# Tuning a nanobody against an Actinoplanes response regulator

The target is a response regulator from Actinoplanes, or possibly one domain of it: MADILVAENVLDLQDVLRRLFQRARHEVRVTGNGTDTLEQALEQAPDLLVMNPALPEIDGLEVCRRLRADLRTRDVPILILSVHQYPAEKDAARQAGADEYLGKPFHPAELLSRARVLLARNTG

The starting binder is a nanobody (VHH): QVQLQESGGGLVQAGGSLRLSCAASGNIFNIFIIGWYRQAPGKEREFVAGIILEFDRYADSVKGRFTISRDNAKNTVYLQMNSLKPEDTAVYYCAARTWYSPDFYWGQGTQVTVSS

Backbone model:
């Protein structure tokens, strides 16, 4: 049981991601832009952030940088879920502070597996 | 680009069944949403059923009567419509969305007419 923040601006995908993690018995919050993502993460640090890097308002890599700069959220695991699969994009995400990068299209089982690994890093 | 071709529409009596098909071609690898909308005369186009990844979605008005399914080998999505009612009369459109664009691709539509 973990608190997962899903930041995704495509509403149908946002809903699917919410249902996927809820079926895995997690609590899920959803946001559709970088401003709301920052606000919710800073108000209550999630156990995992799953994020589209191409968010409106504040893009996802800038969200990463800001979360890493704030003591409240600097250790939040961040999984980037992106249509971009080139090495340069993956490197930029890592440099901004993302812990994992998964491409679209993806298999739901792979997303859940990678999320599980990231969540395990925060439990003793 | 994605091309969608519907088939299977027709005239059926209330209580009957029809199965619609939507064949997808072109750059189909990038489709993550595919499904059905319908438009009755004088009404706006409305969502009927869709598949997003492995999840099915249905409009409340068709839950329990319609079933969406997919045959990945044929790149075809089906809408099984059971217990049809006159209010199901509409042009049914296949629609798809890719990972890279907010815009839907639409088929030409297939007419479904349910008589009392």
């Amino acid at each position: 049981m973990a608190d997962i923040l899903v930041a995704e601006n495509v509403l149908d995908l946002q809903d699917v991601l919410r249902r996927l993690f809820q079926r895995a018995r997690h609590e899920v919050r959803v946001t559709g832009n970088g401003t709301d993502t920052l606000e919710q993460a800073l108000e209550q640090a999630p156990d995992l952030l799953v994020m589209n890097p191409a968010l409106p308002e504040i893009d996802g890599l800038e969200v990463c940088r800001r979360l890493r700069a704030d003591l409240r959220t600097r250790d939040v695991p961040i999984l980037i879920l992106s249509v971009h699969q080139y090495p340069a994009e993956k490197d930029a995400a890592r440099q901004a502070g993302a812990d994992e990068y998964l491409g679209k299209p993806f298999h739901p089982a792979e997303l859940l597996s990678r999320a599980r690994v990231l969540l395990a890093r925060n439990t003793g | 680009q994605v091309q969608l071709q519907e088939s299977g529409g027709g005239l059926v009596q209330a209580g009957g069944s029809l199965r619609l098909s939507c064949a997808a071609s072109g750059n189909i690898f990038n489709i993550f949403i595919i499904g059905w909308y319908r438009q009755a005369p004088g009404k706006e186009r409305e969502f009927v059923a869709g598949i997003i990844l492995e999840f099915d979605r249905y409009a409340d008005s068709v839950k329990g009567r319609f079933t969406i399914s997919r045959d990945n080998a044929k790149n075809t999505v089906y809408l099984q419509m059971n217990s049809l009612k006159p209010e199901d009369t509409a042009v049914y459109y296949c629609a798809a969305r890719t990972w890279y664009s907010p815009d839907f691709y639409w088929g030409q539509g297939t007419q479904v007419t349910v008589s009392s």

The site combines helical and loop residues of the target. The helices supply hydrophobic Leu13, Val16, Leu17, Leu20 and Pro108, along with charged Asp12, Arg19 and Arg23. The loops add Val10, Val83, Lys104, Pro105 and Phe106. The nanobody meets this surface with its three binding loops, CDR1, CDR2 and CDR3.

Residues are numbered sequentially along each chain, not by an antibody scheme. All structures here are predictions, and every effect on binding is computed from them rather than measured. Each mutant is built on the running best, initially the starting design, and compared with it.

## F29L and Y100R

Binder Phe29, in CDR1, rests against target Pro105, while Tyr100, in CDR3, meets target Val83. The mutant ranks worse. It cannot be placed reliably on the target, so its contacts are unknown. Arginine may suit a valine neighbour poorly, but the loss of either ring could be responsible.

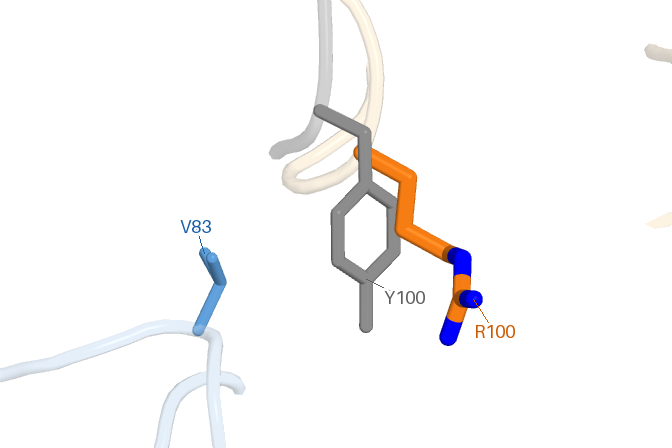
Y100R beside target Val83, with the old side chain in gray, the new one in orange and the target in blue. Dashes in these pictures mark polar contacts in a single prediction; the text counts only contacts that most of the models share.

## E54I and W99M

In CDR2, Glu54 touches target Pro108, and in CDR3, Trp99 spans target Leu13, Lys104, Pro105 and Phe106. Replacing both is predicted to be deleterious. No dependable complex emerges, though a slender methionine would plausibly cover less of this patch than tryptophan does.

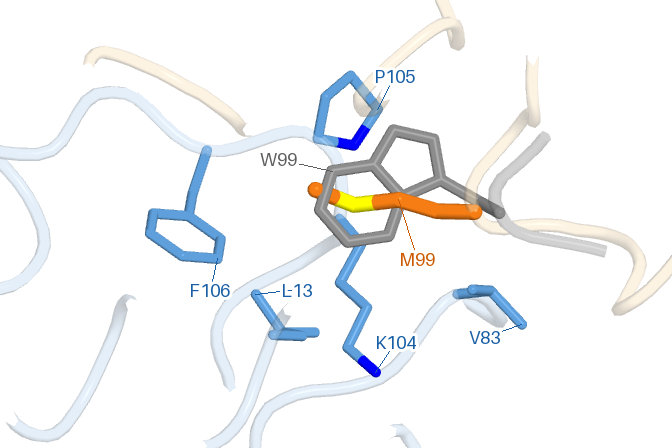
W99M among target Leu13, Val83, Lys104, Pro105 and Phe106.

## E54L and Y100I

Aliphatic side chains replace binder Glu54 and Tyr100, which contact target Pro108 and Val83, respectively. This mutant is predicted to bind worse, and its placement is uncertain. Simply offering hydrophobic groups to hydrophobic neighbours seems insufficient.

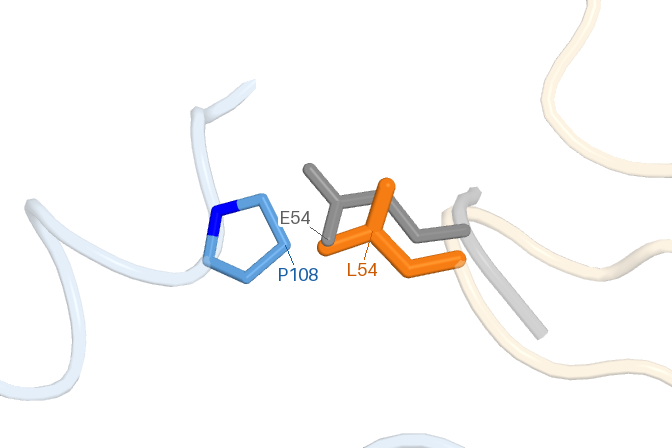
E54L next to target Pro108.

## F32L and E54D

Binder Phe32 has no consistent target contact, whereas binder Glu54 leans on target Pro108. The pair is predicted to be neutral and is not kept. Leu32 grazes target Leu13, and the shorter Asp54 has no steady partner, so a small gain may offset a small loss.

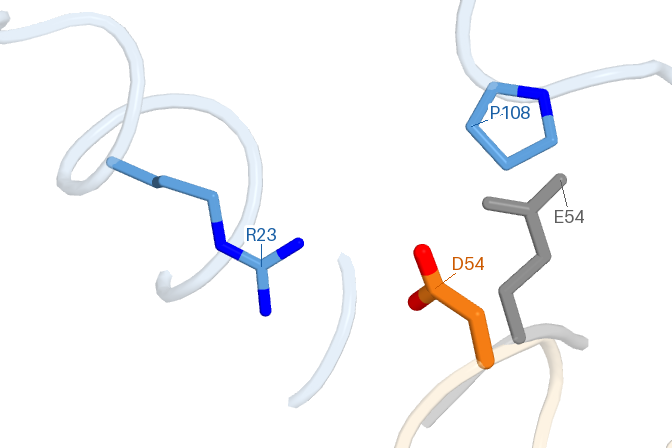
E54D with target Arg23 and Pro108.

## R97W

Arg97, in CDR3, only brushes target Val10. Tryptophan here is expected to reduce affinity, and the model finds no convincing arrangement. So light an original contact does not explain the result; the added bulk or the lost charge might matter.

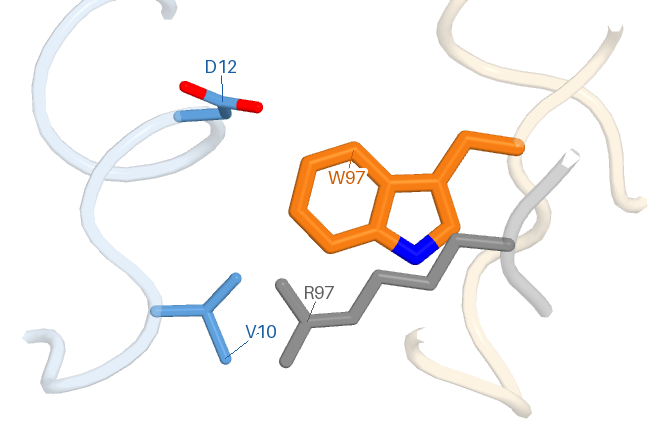
R97W near target Val10 and Asp12.

## F55L and R57P

Binder Phe55 lies across target Val16, Arg19, Leu20 and Arg23, and binder Arg57 forms a salt bridge with target Asp12. The double mutant ranks worse, with no trustworthy geometry. Leucine offers less surface, while proline removes the charge and could distort CDR2, so either may be at fault.

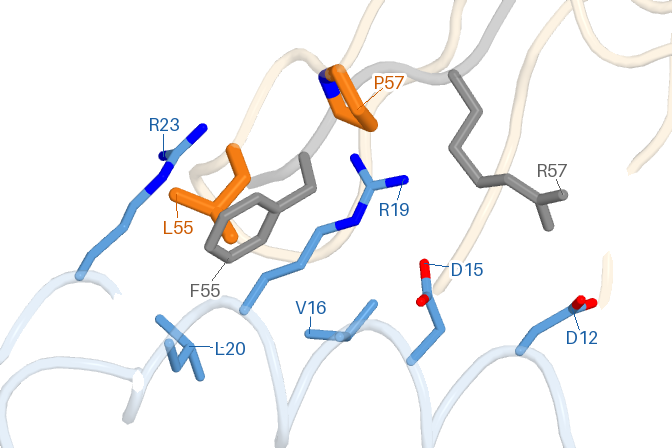
F55L and R57P with target Asp12, Asp15, Val16, Arg19, Leu20 and Arg23.

## F55Y

This replacement adds just a hydroxyl to the binder ring that covers target Val16, Arg19, Leu20 and Arg23. Binding is predicted to worsen. The complex is too uncertain to inspect, but the hydroxyl may crowd the site or be costly to shield from water.

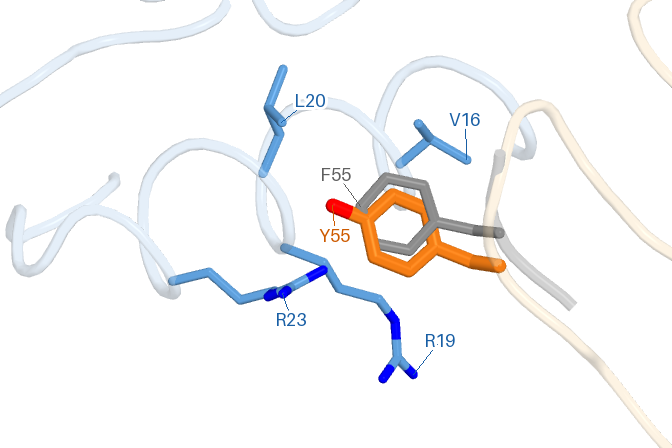
F55Y facing target Val16, Arg19, Leu20 and Arg23.

## I33V and E54D

Binder Ile33 sits against target Asp12, and binder Glu54 against target Pro108. Trimming a carbon from each is predicted to be deleterious and leaves the binding mode unresolved. E54D is tolerated alongside F32L, which casts some suspicion on I33V without isolating it.

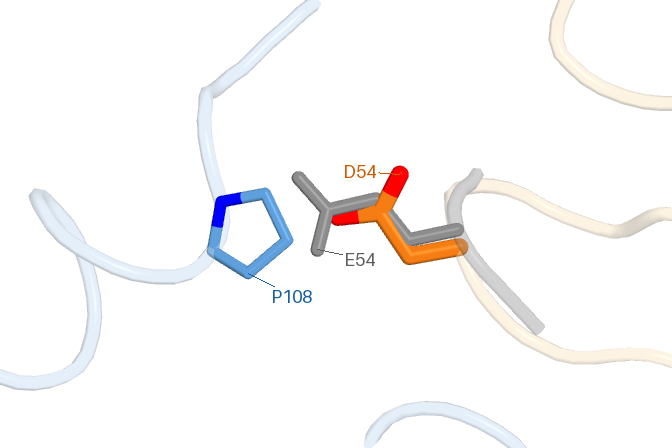
E54D beside target Pro108.

## F32L and L53W

Binder Phe32 lacks a steady partner, while Leu53, in CDR2, contacts target Val16 and Phe106. This mutant ranks far better and becomes the running best.

Trp53 keeps both contacts and extends to target Leu17 and Pro108, while Leu32 lightly touches target Leu13. Binder Glu54 leaves target Pro108, and the backbone of binder Asp56 gains a hydrogen bond to target Arg19. The broad indole probably fills hydrophobic space that leucine leaves open. Since F32L also appears in a neutral pair, L53W is the likelier source of the gain.

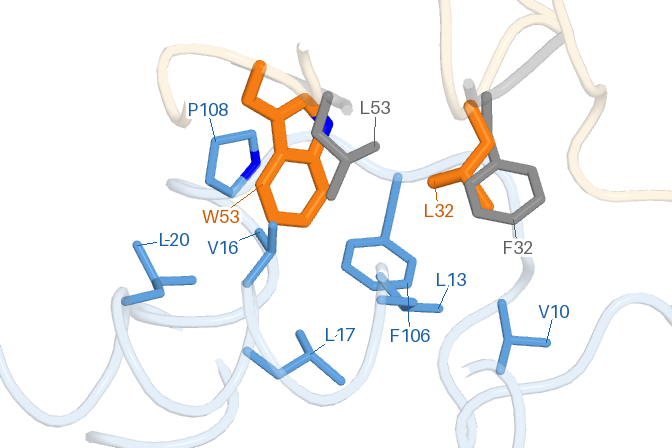
L53W and F32L with target Val10, Leu13, Val16, Leu17, Leu20, Phe106 and Pro108.

## E54D and D56T

In the new running best, binder Glu54 forms a salt bridge with target Arg23, and binder Asp56 bonds through its backbone to target Arg19. The replacements are expected to enhance affinity, and both are carried forward.

Asp54 and Thr56 preserve the same interactions, so the contacts do not explain the gain. A shorter acid may lose less freedom on pairing, or threonine may favor the loop's bound shape.

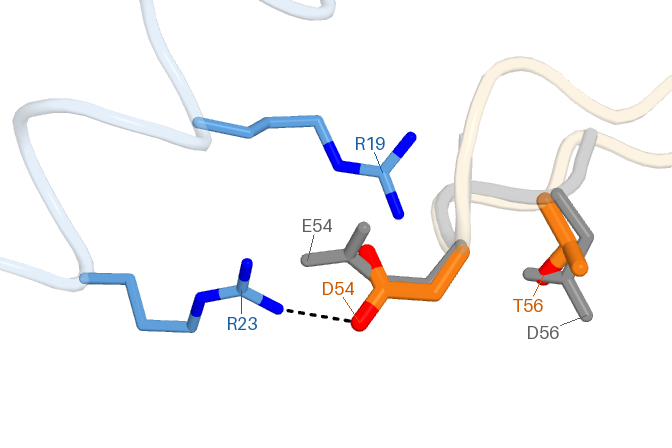
E54D and D56T with target Arg19 and Arg23.

## W53Y and F55Y

Binder Trp53 now covers target Val16, Phe106 and Pro108, and binder Phe55 still meets target Val16, Arg19, Leu20 and Arg23. With tyrosine at both positions, the design is predicted to bind far worse.

Tyr53 trades its packing against target Phe106 for a hydrogen bond to that residue's backbone. Tyr55 gains a hydrogen bond to target Arg23 but loses target Leu20. The new polar bonds apparently fail to repay the lost hydrophobic contact.

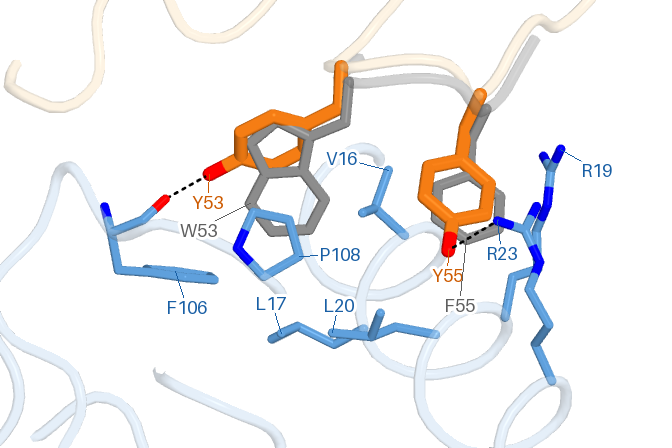
W53Y and F55Y among target Val16, Leu17, Arg19, Leu20, Arg23, Phe106 and Pro108.

## W53L

Binder Trp53, against target Val16, Phe106 and Pro108, reverts to leucine. The mutant ranks far worse and no longer has a well-defined position on the target. This single replacement isolates the value of the tryptophan, supporting the idea that its large surface anchors CDR2.

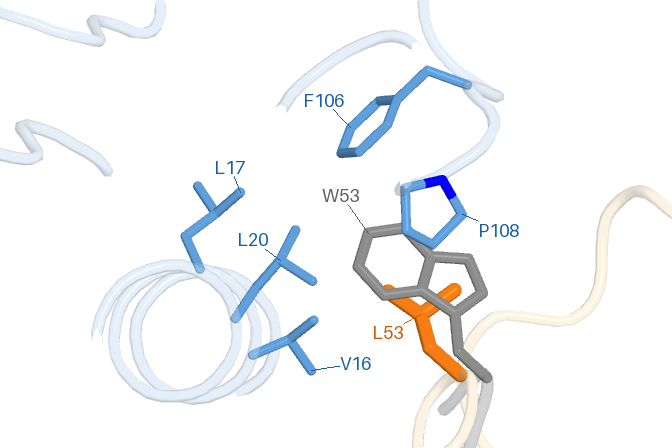
W53L with target Val16, Leu17, Leu20, Phe106 and Pro108.

## W53P and T56E

Proline replaces binder Trp53 at the same hydrophobic patch, and glutamate replaces binder Thr56, whose backbone bonds to target Arg19. The pair is expected to reduce affinity sharply. No reliable structure results. Losing the indole is probably enough, although proline's rigidity and the new charge could add to the cost.

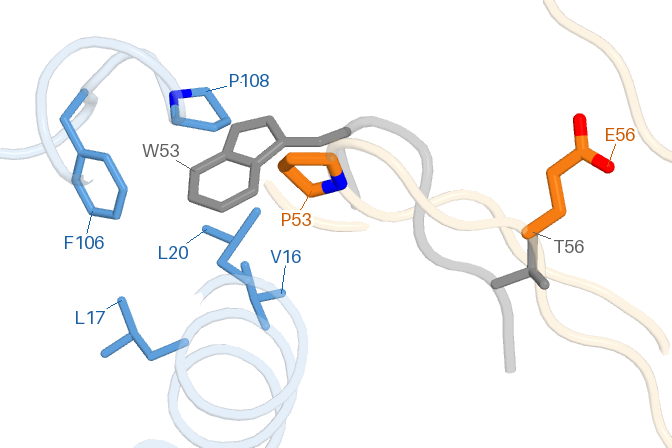
W53P and T56E with target Val16, Leu17, Leu20, Phe106 and Pro108.

## I52L and T56I

Binder Ile52 touches target Asp12 and Val16, while binder Thr56 holds its backbone bond to target Arg19. The mutant ranks worse. Leu52 retains only target Val16, and Ile56 merely skims target Arg19. Either loss could matter. Notice that changing a side chain can cost a backbone bond, presumably by shifting the loop.

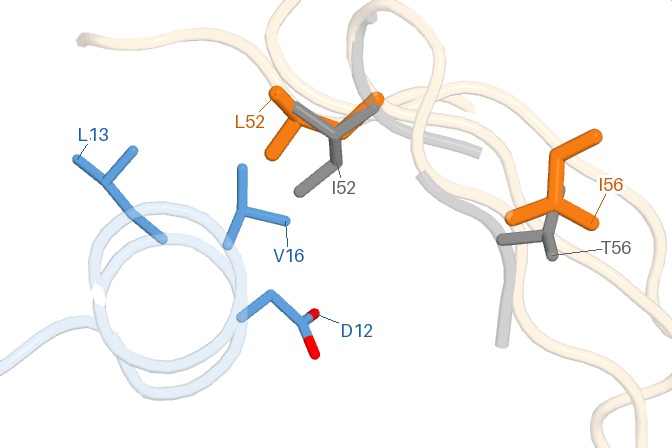
I52L and T56I with target Asp12, Leu13 and Val16.

## F55W

A larger aromatic replaces binder Phe55 against target Val16, Arg19, Leu20 and Arg23. The change is predicted to be strongly deleterious.

Trp55 reaches the same residues, but binder Thr56 loses its bond to target Arg19, while binder Tyr100 gains one to the backbone of target Lys104. The extra bulk may push the nanobody into a poorer fit.

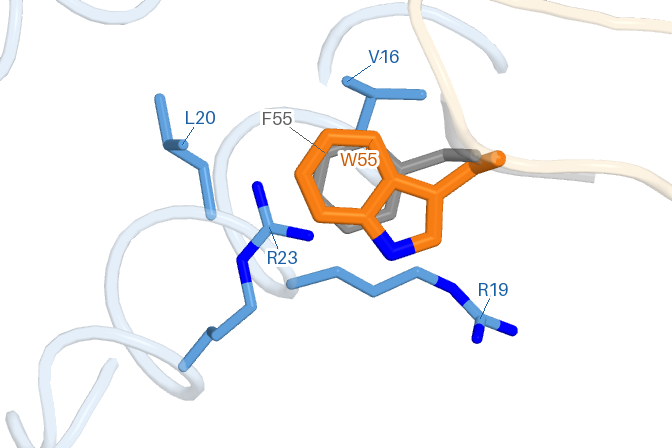
F55W against target Val16, Arg19, Leu20 and Arg23.

## I33E and T56Y

Binder Ile33 contacts target Asp12, and the backbone of binder Thr56 engages target Arg19. Weaker binding is predicted for this mutant.

Glu33 puts a negative charge near target Asp12, and Tyr56 keeps only a glancing contact with target Arg19. Elsewhere, binder Trp53 regains target Leu17 and binder Arg97 pairs with target Asp12. Repulsion, the missing hydrogen bond or both seem to outweigh those gains.

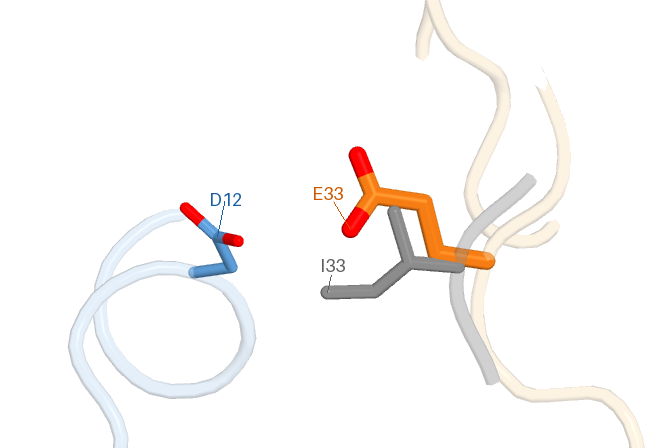
I33E beside target Asp12.

## T56Y

Here tyrosine replaces binder Thr56, the backbone partner of target Arg19, with no other change. The design ranks worse. The hydrogen bond again fades to a slight touch, suggesting that a bulky side chain disturbs the loop. T56Y could therefore account for the previous outcome even without I33E.

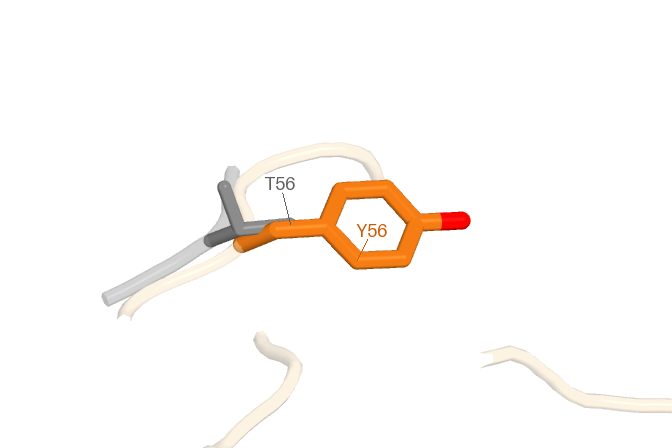
T56Y, with no target residue close enough to be drawn.

## I34T and D54E

Binder Ile34 makes no consistent target contact, and binder Asp54 pairs with target Arg23. Together the replacements are predicted to be deleterious. Thr34 still lacks a partner and Glu54 keeps the salt bridge, so the contacts offer no explanation. Threonine might weaken the nanobody's internal packing, or the shorter acid might fit better.

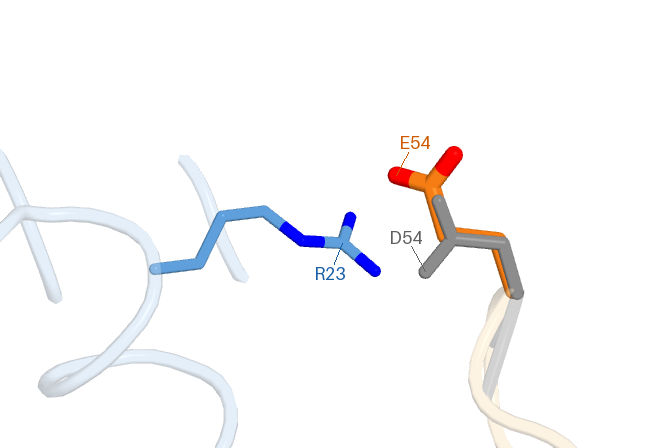
D54E with target Arg23.

## I33Y

Tyrosine replaces binder Ile33, which lies against target Asp12. The mutant is predicted to bind better and becomes the running best.

Tyr33 itself hardly meets target Asp12, whose salt bridge switches from binder Arg57 to binder Arg97. The benefit may thus be indirect, with the ring helping to position CDR3. That bridge also appears with I33E and T56Y, so it does not guarantee a gain.

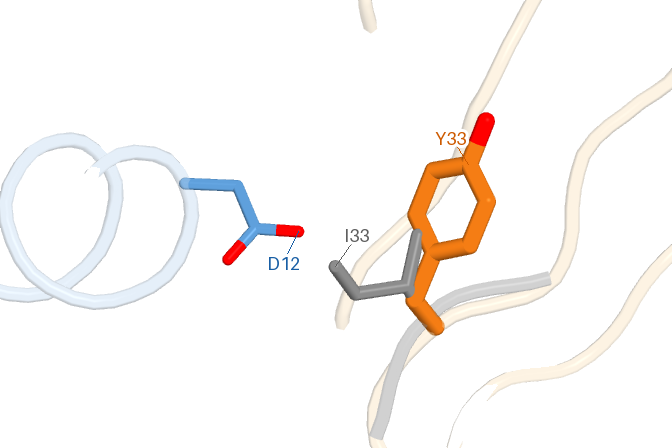
I33Y near target Asp12.

## The final design

The overall best carries F32L, I33Y, L53W, E54D and D56T. It ranks far better than the start, and its interface is predicted with confidence.

Final sequence: QVQLQESGGGLVQAGGSLRLSCAASGNIFNILYIGWYRQAPGKEREFVAGIIWDFTRYADSVKGRFTISRDNAKNTVYLQMNSLKPEDTAVYYCAARTWYSPDFYWGQGTQVTVSS

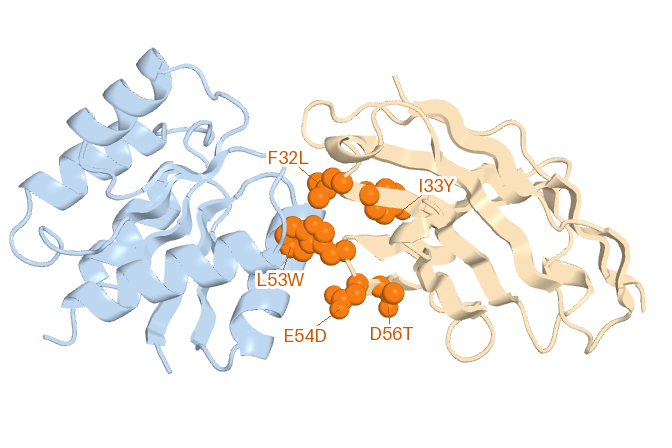
The final complex, with the target in pale blue, the binder in pale orange and the side chains that differ from the start as orange spheres.

## What this target wants

The predictions favor a CDR2 built around two particular aromatics. Binder Trp53 covers target Val16, Leu17, Phe106 and Pro108, and leucine is a far poorer substitute. Binder Phe55 fits target Val16, Arg19, Leu20 and Arg23 better than either tyrosine or tryptophan. Beside them, binder Ile52 supplies a branched aliphatic contact with target Asp12 and Val16.

Around this core, the favored design answers the target's charges. Binder Asp54 pairs with target Arg23, the small Thr56 bonds through its backbone to target Arg19, and binder Arg97 pairs with target Asp12, perhaps helped by Tyr33 in CDR1.

In CDR3, Trp99 spans target Leu13 and Lys104 through Phe106, and Tyr100 meets target Val83. Keeping both aromatic looks prudent, although they are replaced only in double mutants. Binder Leu32 also rests on target Leu13 in the final model, but its own contribution is unproven.

The predictions argue against shrinking binder position 53, enlarging 55, placing bulky residues at 56 or exchanging Arg97 for tryptophan. More tentatively, they disfavor an acid next to target Asp12, and hydrogen bonds gained at the expense of hydrophobic packing.